Nanobody variants against a Bacillota acyl carrier protein

The nanobody covers a surface of acyl carrier protein from Bacillota that consists mostly of loops, bordered by parts of helices. One stretch mixes glutamates with hydrophobic side chains, and another runs from a cluster of acidic residues into a glycine-rich segment.

Target sequence: MNNRELKEKILCSIEARLGLEHMEVVEEEYYDLPIFLNDDDEGVGLGLDSIDAIEIIIAIKEDFNVKIGDADMKILKNISSIAEFVGKKLGD

Starting nanobody sequence: QLQLVESGGGLVQAGGSLRLSCTASGSTLEMGWFRQGPGKEREFVAYIYILSGRTLYADSVKGRFTISRDNAKNTLYLQMNSLKSEDTAVYYCAAKPVRYAMLVVWGKGTRVTVSS

In silico complex, binder last:
């Protein structure tokens, strides 16, 4: 499974868990957007919050059988960082 | 709350042209057009990524449709040329808001009918 395919599967997993509609990703840069809403009103990002983080962890465990523990929480920066983490766990 | 308003649909003969518009009430990251024909699932037509200006088209419309945007007015356009009866559908504008790019906002749609 290539890196682009894994990012897409992770995005779809998160969207399904959160009840969000899928829109085709046009640009690779989408996967590098910050997942969480920052305090800056000018930020570009996915706009999720700490409750959504819990749902993301559950989605990844259910769909990829990969556990994200407390020590791993920094990997929830963007979809690319989640994909890197999941890819390493699946390759191990 | 981001709102999208489409306009420009109508009845046109095969081979003709129409231009659809979609005005967004706020800043968007991506905008695109989808369509739903009679008895069919909604399908992708065209996208534009606002930051880069890159575009993507469904194979069925390449060379006939052009997506574009007026940077100052938050308005998305779809120029539809060489229309065919299979282009008959309700056309929907969709967008991802800048700060909430996991969300997809949909317009109410504008009807395009291509008569043979």
């Amino acid at each position: 499974m290539n890196n682009r395919e894994l990012k897409e599967k992770i995005l779809c997993s998160i969207e399904a868990r959160l009840g969000l509609e899928h829109m085709e990703v046009v640009e690779e840069e989408y996967y590098d957007l910050p997942i969480f809403l920052n305090d800056d009103d000018e930020g570009v990002g996915l706009g999720l919050d700490s409750i959504d983080a819990i749902e993301i962890i559950i989605a990844i465990k259910e769909d990829f059988n990969v556990k994200i523990g407390d020590a791993d929480m920094k990997i929830l920066k963007n979809i690319s960082s989640i994909a890197e983490f999941v890819g390493k766990k699946l390759g191990d | 709350q981001l709102q999208l308003v489409e306009s420009g649909g109508g009845l046109v003969q095969a081979g003709g042209s129409l231009r659809l518009s979609c005005t967004a009430s706020g800043s968007t990251l991506e905008m695109g057009w989808f369509r739903q024909g009679p008895g069919k699932e909604r399908e992708f037509v065209a996208y534009i990524y606002i930051l880069s200006g890159r575009t993507l088209y469904a194979d069925s419309v390449k060379g006939r449709f052009t997506i574009s945007r007026d940077n100052a007015k938050n308005t998305l356009y779809l120029q539809m040329n060489s229309l065919k009866s299979e282009d008959t559908a309700v056309y929907y504008c969709a967008a991802k808001p800048v700060r909430y790019a996991m969300l997809v906002v949909w317009g109410k749609g504008t009807r395009v009918t291509v008569s043979s």

Residues are numbered sequentially along each chain, not by an antibody scheme. All structures and binding effects here are computed, and would need experiments to confirm them. Each trial is compared with the parent sequence, the best design up to that point, and every mutation is in the binder.

1. Tyr49→Phe removes the hydroxyl from a ring that rests against target Glu27. Predicted binding is essentially unchanged, and the parent sequence stays. Phe49 touches target Val25 as well as Glu27, while binder Tyr47 loses contact with target Val26. The hydroxyl appears to contribute little in this setting.

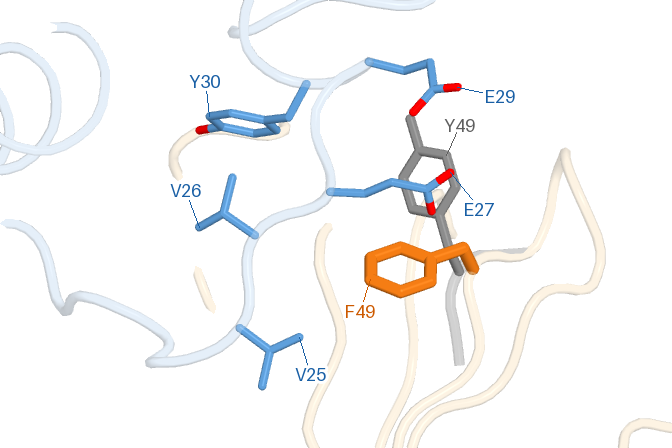
Tyr49→Phe, with the old side chain in gray, the new one in orange, and target Val25, Val26, Glu27, Glu29 and Tyr30 in blue. The close-ups each come from a single predicted structure, whose polar contacts are dashed; the text goes by what most predictions agree on, which may be fewer bonds.

2. Lys96→Phe + Val98→Ile changes a lysine that touches target Met23 and a valine that touches target Val44 and forms a main-chain hydrogen bond with Gly45. The pair is predicted to impair binding severely and is dropped. The variant cannot be placed reliably on the target. Added bulk may crowd the interface, but either mutation could be responsible.

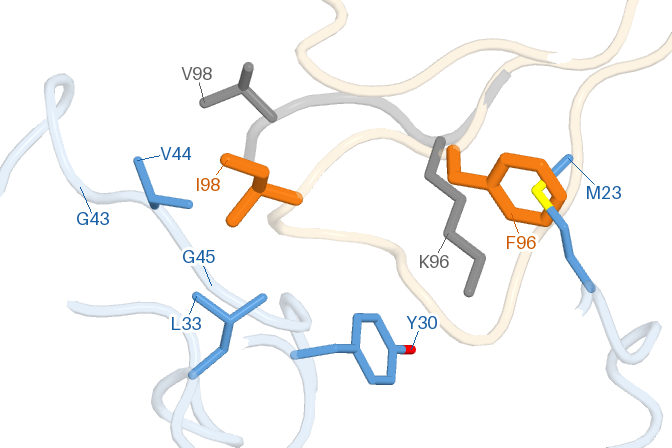
Lys96→Phe + Val98→Ile laid onto the parent sequence's pose, near target Met23, Tyr30, Val44 and Gly45.

3. Glu30→Leu + Leu56→Phe replaces a glutamate that only grazes target Glu24 and Tyr30 and a leucine with no consistent partner. Together they are predicted to boost binding greatly, and the variant becomes the parent sequence. Leu30 meets target Met23, Phe56 lies against target Val26 and Glu27, and binder Leu29 reaches target Tyr30, although binder Tyr47, Arg99 and Tyr100 give up some packing. Trading a negative charge for a hydrophobic group beside an acidic loop plausibly helps, but this trial does not separate the mutations.

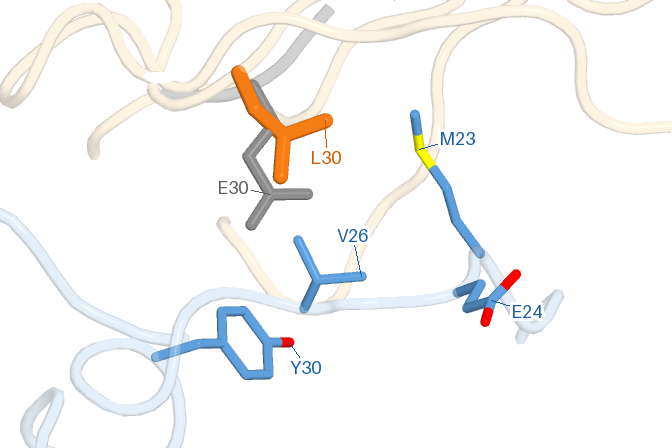
Glu30→Leu beside target Met23, Glu24, Val26 and Tyr30.

4. Leu30→Trp enlarges the side chain that touches target Met23. This is predicted to diminish binding sharply, so Leu30 stays. No dependable bound structure emerges, and the likeliest inference is that a space suited to leucine cannot hold an indole ring.

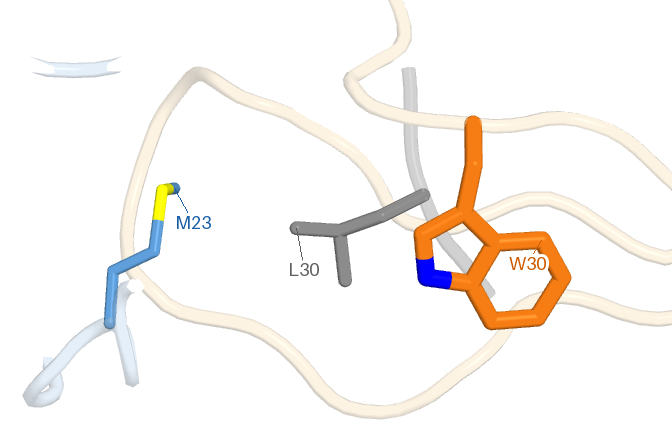
Leu30→Trp with target Met23.

5. Arg99→Ser + Tyr100→Phe alters neighboring residues. Arg99 touches target Leu37 and hydrogen-bonds to the backbone of target Asn38, Asp41 and Gly47, while Tyr100 lies over that same glycine. The combination is predicted to impair binding and is not kept. Ser99 bonds instead to the backbone of target Gly43, and Phe100 touches target Leu37 and Gly47. Losing the arginine's hydrogen bonds is a likely cause, though the missing tyrosine hydroxyl could also matter.

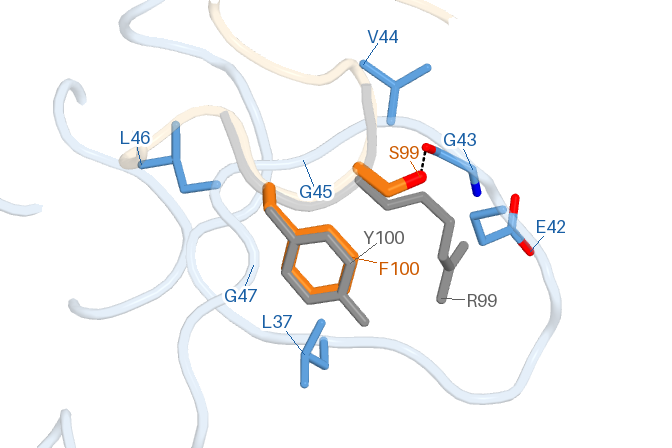
Arg99→Ser + Tyr100→Phe with target Leu37 and the loop from Glu42 to Gly47.

6. Tyr49→Phe + Met102→Leu + Val104→Ala changes residues that touch, respectively, target Glu27, the target's cluster of Leu11, Leu20, Leu46 and Leu48, and target Met23. The set is predicted to diminish binding, leaving the parent sequence in place. Phe49 adds target Val25, Glu29 and Tyr30, Leu102 no longer reaches target Leu11, and Ala104 still meets Met23. Contacts also form elsewhere, so the result has no simple structural explanation. The shorter side chains at 102 and 104 may fill their sites less well.

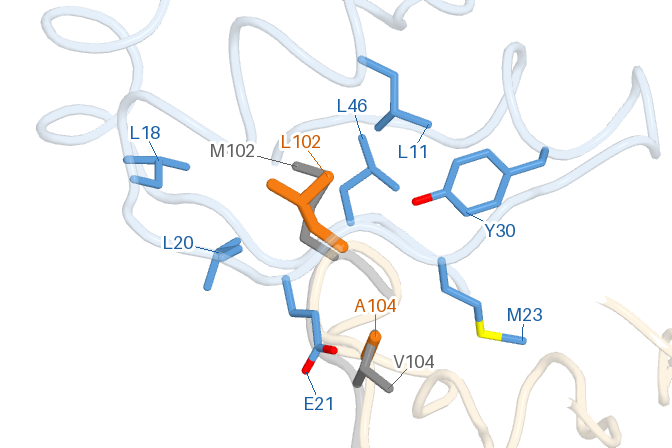
Met102→Leu + Val104→Ala among target Leu11, Leu20, Met23 and Leu46.

7. Arg99→Leu puts a nonpolar side chain in place of the arginine that touches target Leu37 and bonds to the backbone of Asn38, Asp41 and Gly47. The mutation is predicted to impair binding, and Arg99 is retained. Leu99 touches target Asp41 but makes none of those bonds. Taken with trial 5, this suggests that the acidic loop favors a long, positively charged hydrogen-bond donor.

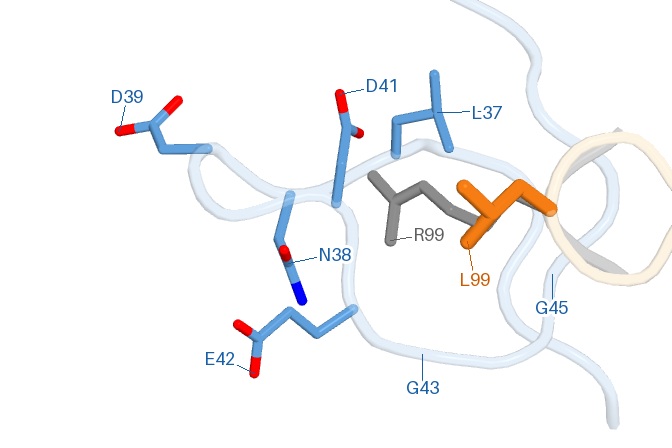
Arg99→Leu facing target Leu37, Asn38, Asp39, Asp41 and Glu42.

8. Tyr49→Phe + Phe56→Tyr + Met102→Leu changes a ring on target Glu27, another on target Val26 and Glu27, and the methionine in the target's leucine cluster. These mutations are predicted to improve binding, and all enter the parent sequence. Tyr56 hydrogen-bonds to Glu27, Phe49 adds target Glu29, and Leu102 loses target Leu11 and the main-chain bond to Leu46. Binder Leu30 and Lys96 gain target Val25, binder Leu103 gains target Leu20, and binder Arg54 loses its packing against Glu27. No single mutation can be credited. The contrast with trial 6 casts suspicion on Ala104, although position 56 differs too.

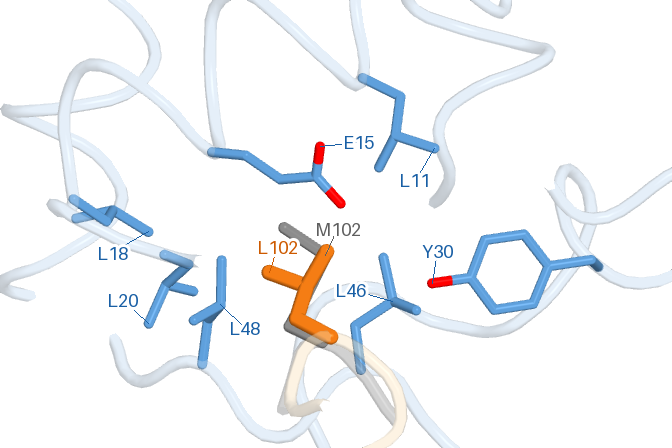
Met102→Leu surrounded by target Leu11, Leu18, Leu20, Leu46 and Leu48.

9. Tyr47→Arg + Val104→Thr replaces a tyrosine that hydrogen-bonds to target Glu27 and the Val26 backbone, along with the valine against target Met23. The pair is predicted to diminish binding and is set aside. Arg47 engages Met23 and the backbone of target Glu24 instead, Thr104 only brushes Met23, and binder Tyr56 loses its bond to Glu27. Either the lost tyrosine bonds or a polar group beside the methionine could explain the decline.

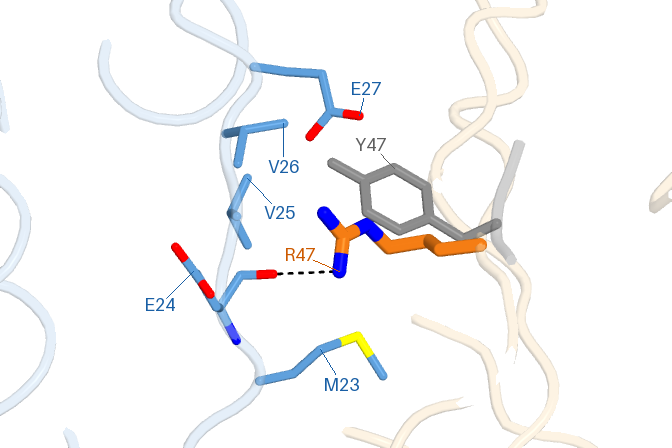
Tyr47→Arg along the target stretch from Met23 to Glu27.

10. Leu29→Val + Lys96→Thr + Tyr100→Thr shortens side chains that touch, in order, target Tyr30, the patch of target Met23, Val25 and Tyr30, and target Gly47. This is predicted to impair binding heavily, and the parent sequence stands. The bound arrangement is too uncertain to assign contacts. Short, beta-branched residues may fail to reach the target or may reshape the binder's loops, but their individual effects are unknown.

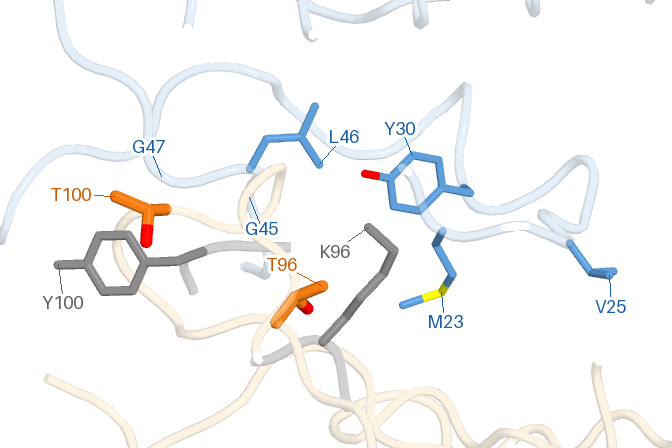
Lys96→Thr + Tyr100→Thr with target Met23, Val25, Tyr30 and Gly47.

11. Leu103→Ala trims a side chain that touches target Leu20. Binding is predicted to stay about the same, and the parent sequence keeps Leu103. Ala103 has no persistent contact with the target, which suggests that the leucine's contact is peripheral.

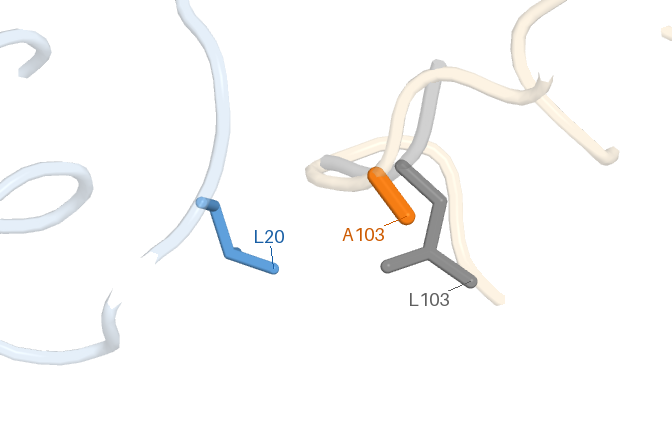
Leu103→Ala next to target Leu20.

12. Ala101→Pro + Leu103→Lys changes the leucine on target Leu20 and an alanine that touches target Leu46 while its main chain hydrogen-bonds to target Tyr30 and Gly45. The mutations are predicted to diminish binding drastically, and neither is kept. No trustworthy complex is obtained. Proline is the stronger suspect, because it lacks an amide hydrogen and restricts the backbone, whereas position 103 tolerates alanine. A charge beside Leu20 could still contribute.

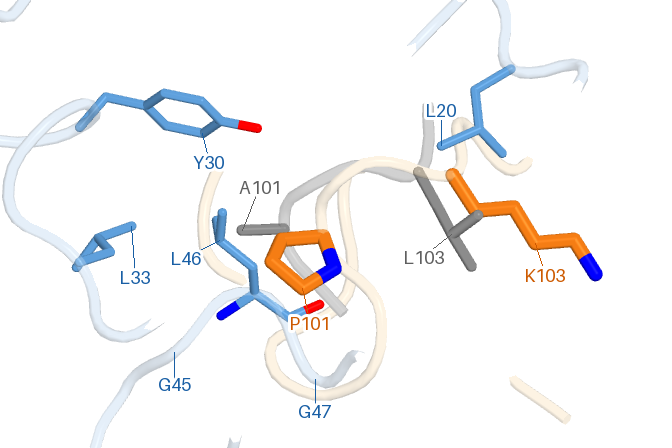
Ala101→Pro + Leu103→Lys with target Leu20, Tyr30, Gly45 and Leu46.

13. Phe49→Arg + Val98→Tyr + Val104→His replaces the ring on target Glu27 and Glu29, the valine on target Val44 and Gly45, and the valine on target Met23. Predicted to impair binding severely, the set is discarded. The nanobody's position on the target is unresolved, so contacts cannot explain the result. Rings may be too large for the valine sites, and any attraction between Arg49 and the target's glutamates seems insufficient to compensate.

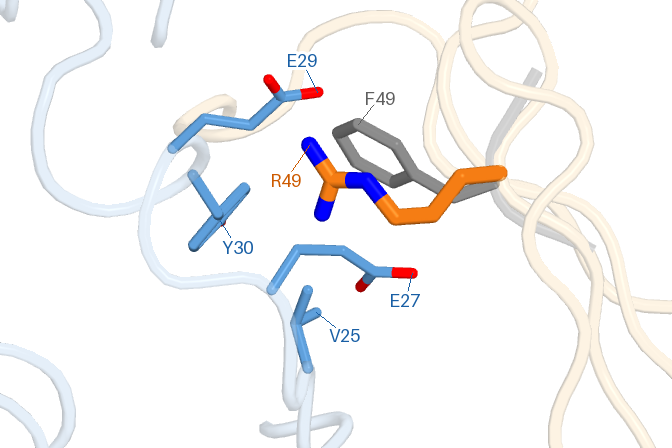
Phe49→Arg laid onto the parent sequence's pose, near target Val25, Glu27, Glu29 and Tyr30.

14. Tyr56→Trp exchanges a ring that lies on target Val26 and Glu27 and hydrogen-bonds to the latter. The swap is predicted to diminish binding and is not carried forward. Trp56 touches only Val26. The lost Glu27 interactions or an awkward fit of the larger ring could be responsible.

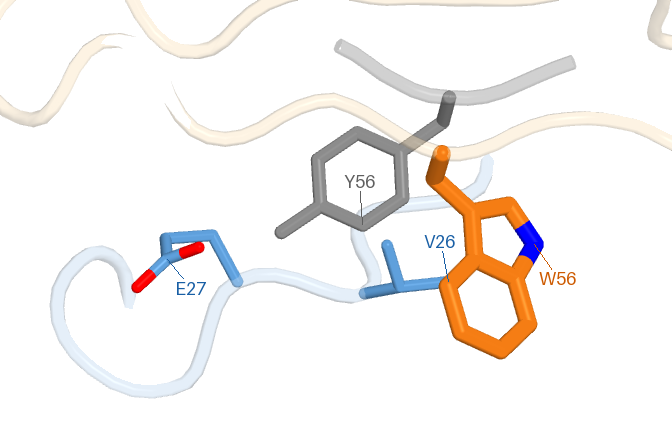
Tyr56→Trp beside target Val26 and Glu27.

15. Tyr56→Leu returns the starting residue to the same site, where tyrosine touches target Val26 and bonds to Glu27. This is predicted to improve binding, and the variant becomes the parent sequence. Leu56 touches only Val26, while binder Phe49 gains target Val25. Since leucine and tryptophan both give up Glu27, that loss alone does not explain trial 14. A compact side chain may instead let its neighbors settle better against the target.

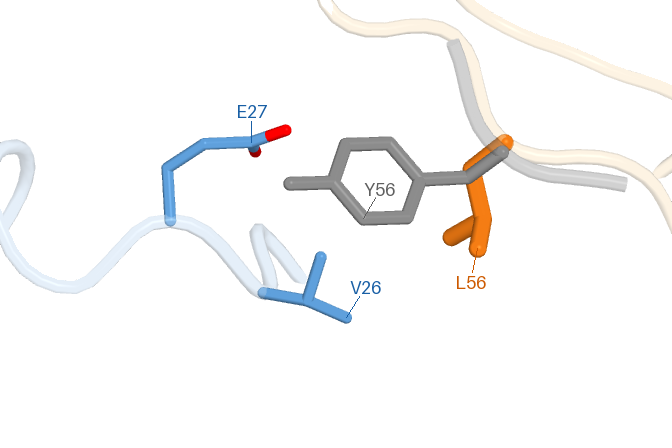
Tyr56→Leu beside target Val26 and Glu27.

16. Val104→Tyr places an aromatic ring where valine touches target Met23. It is predicted to impair binding greatly, so Val104 remains. Tyr104 still meets Met23, but binder Leu30 loses target Val25, and binder Tyr47 loses its hydrogen bonds to target Val26 and Glu27. The extra bulk probably displaces this target loop relative to the binder.

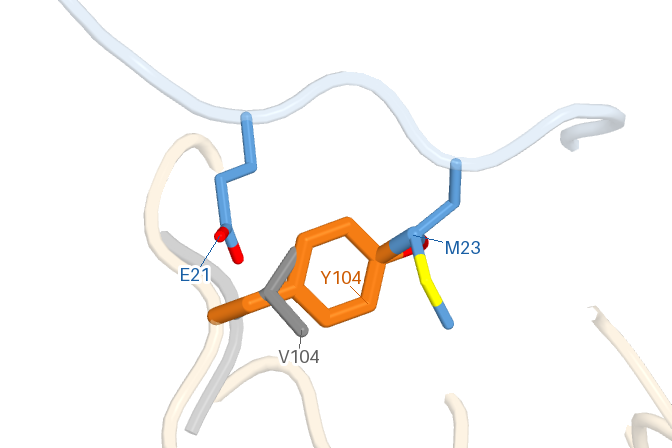
Val104→Tyr with target Glu21 and Met23.

The best design overall comes from trial 15. It differs from the start by Glu30→Leu + Tyr49→Phe + Met102→Leu, which together are predicted to boost binding greatly, and its interface is modelled with confidence. Of these, only Tyr49→Phe is tested alone, with no clear effect.

Final nanobody sequence: QLQLVESGGGLVQAGGSLRLSCTASGSTLLMGWFRQGPGKEREFVAYIFILSGRTLYADSVKGRFTISRDNAKNTLYLQMNSLKSEDTAVYYCAAKPVRYALLVVWGKGTRVTVSS

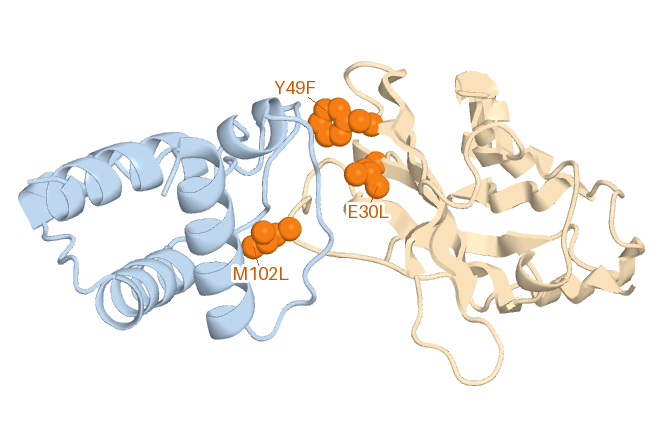
The final complex, with the target in pale blue, the binder in pale orange, and the side chains that differ from the start as orange spheres.

The predictions favor a binder whose residues 98 to 102 follow the target's glycine-rich loop, from Val44 to Leu48, through main-chain hydrogen bonds. The preferred designs keep a compact valine at 98, tyrosine at 100 and alanine at 101, although these positions change only in combinations. Arginine at 99 suits the target backbone at Asn38 and Asp41, and a hydrophobic residue at 102 occupies the target's leucine cluster. Binder position 103 accepts leucine or alanine.

Along target Glu21 to Tyr30, the predictions favor medium-sized hydrophobic side chains on the binder: Leu30 against Val25, Leu56 against Val26 and Val104 against Met23. Binder Tyr47 and Lys96 combine packing with hydrogen bonds, and position 49 accepts phenylalanine or tyrosine. Binder Phe34, Arg54 and Trp106 contact target Met23, Glu27 and Glu21 respectively, but remain untested. The clearest things to avoid are tryptophan at binder positions 30 and 56, tyrosine at 104 and the loss of Arg99. With less certainty, the predictions also disfavor an acidic residue at 30, added bulk at 98, proline at 101 and a smaller or polar residue at 104.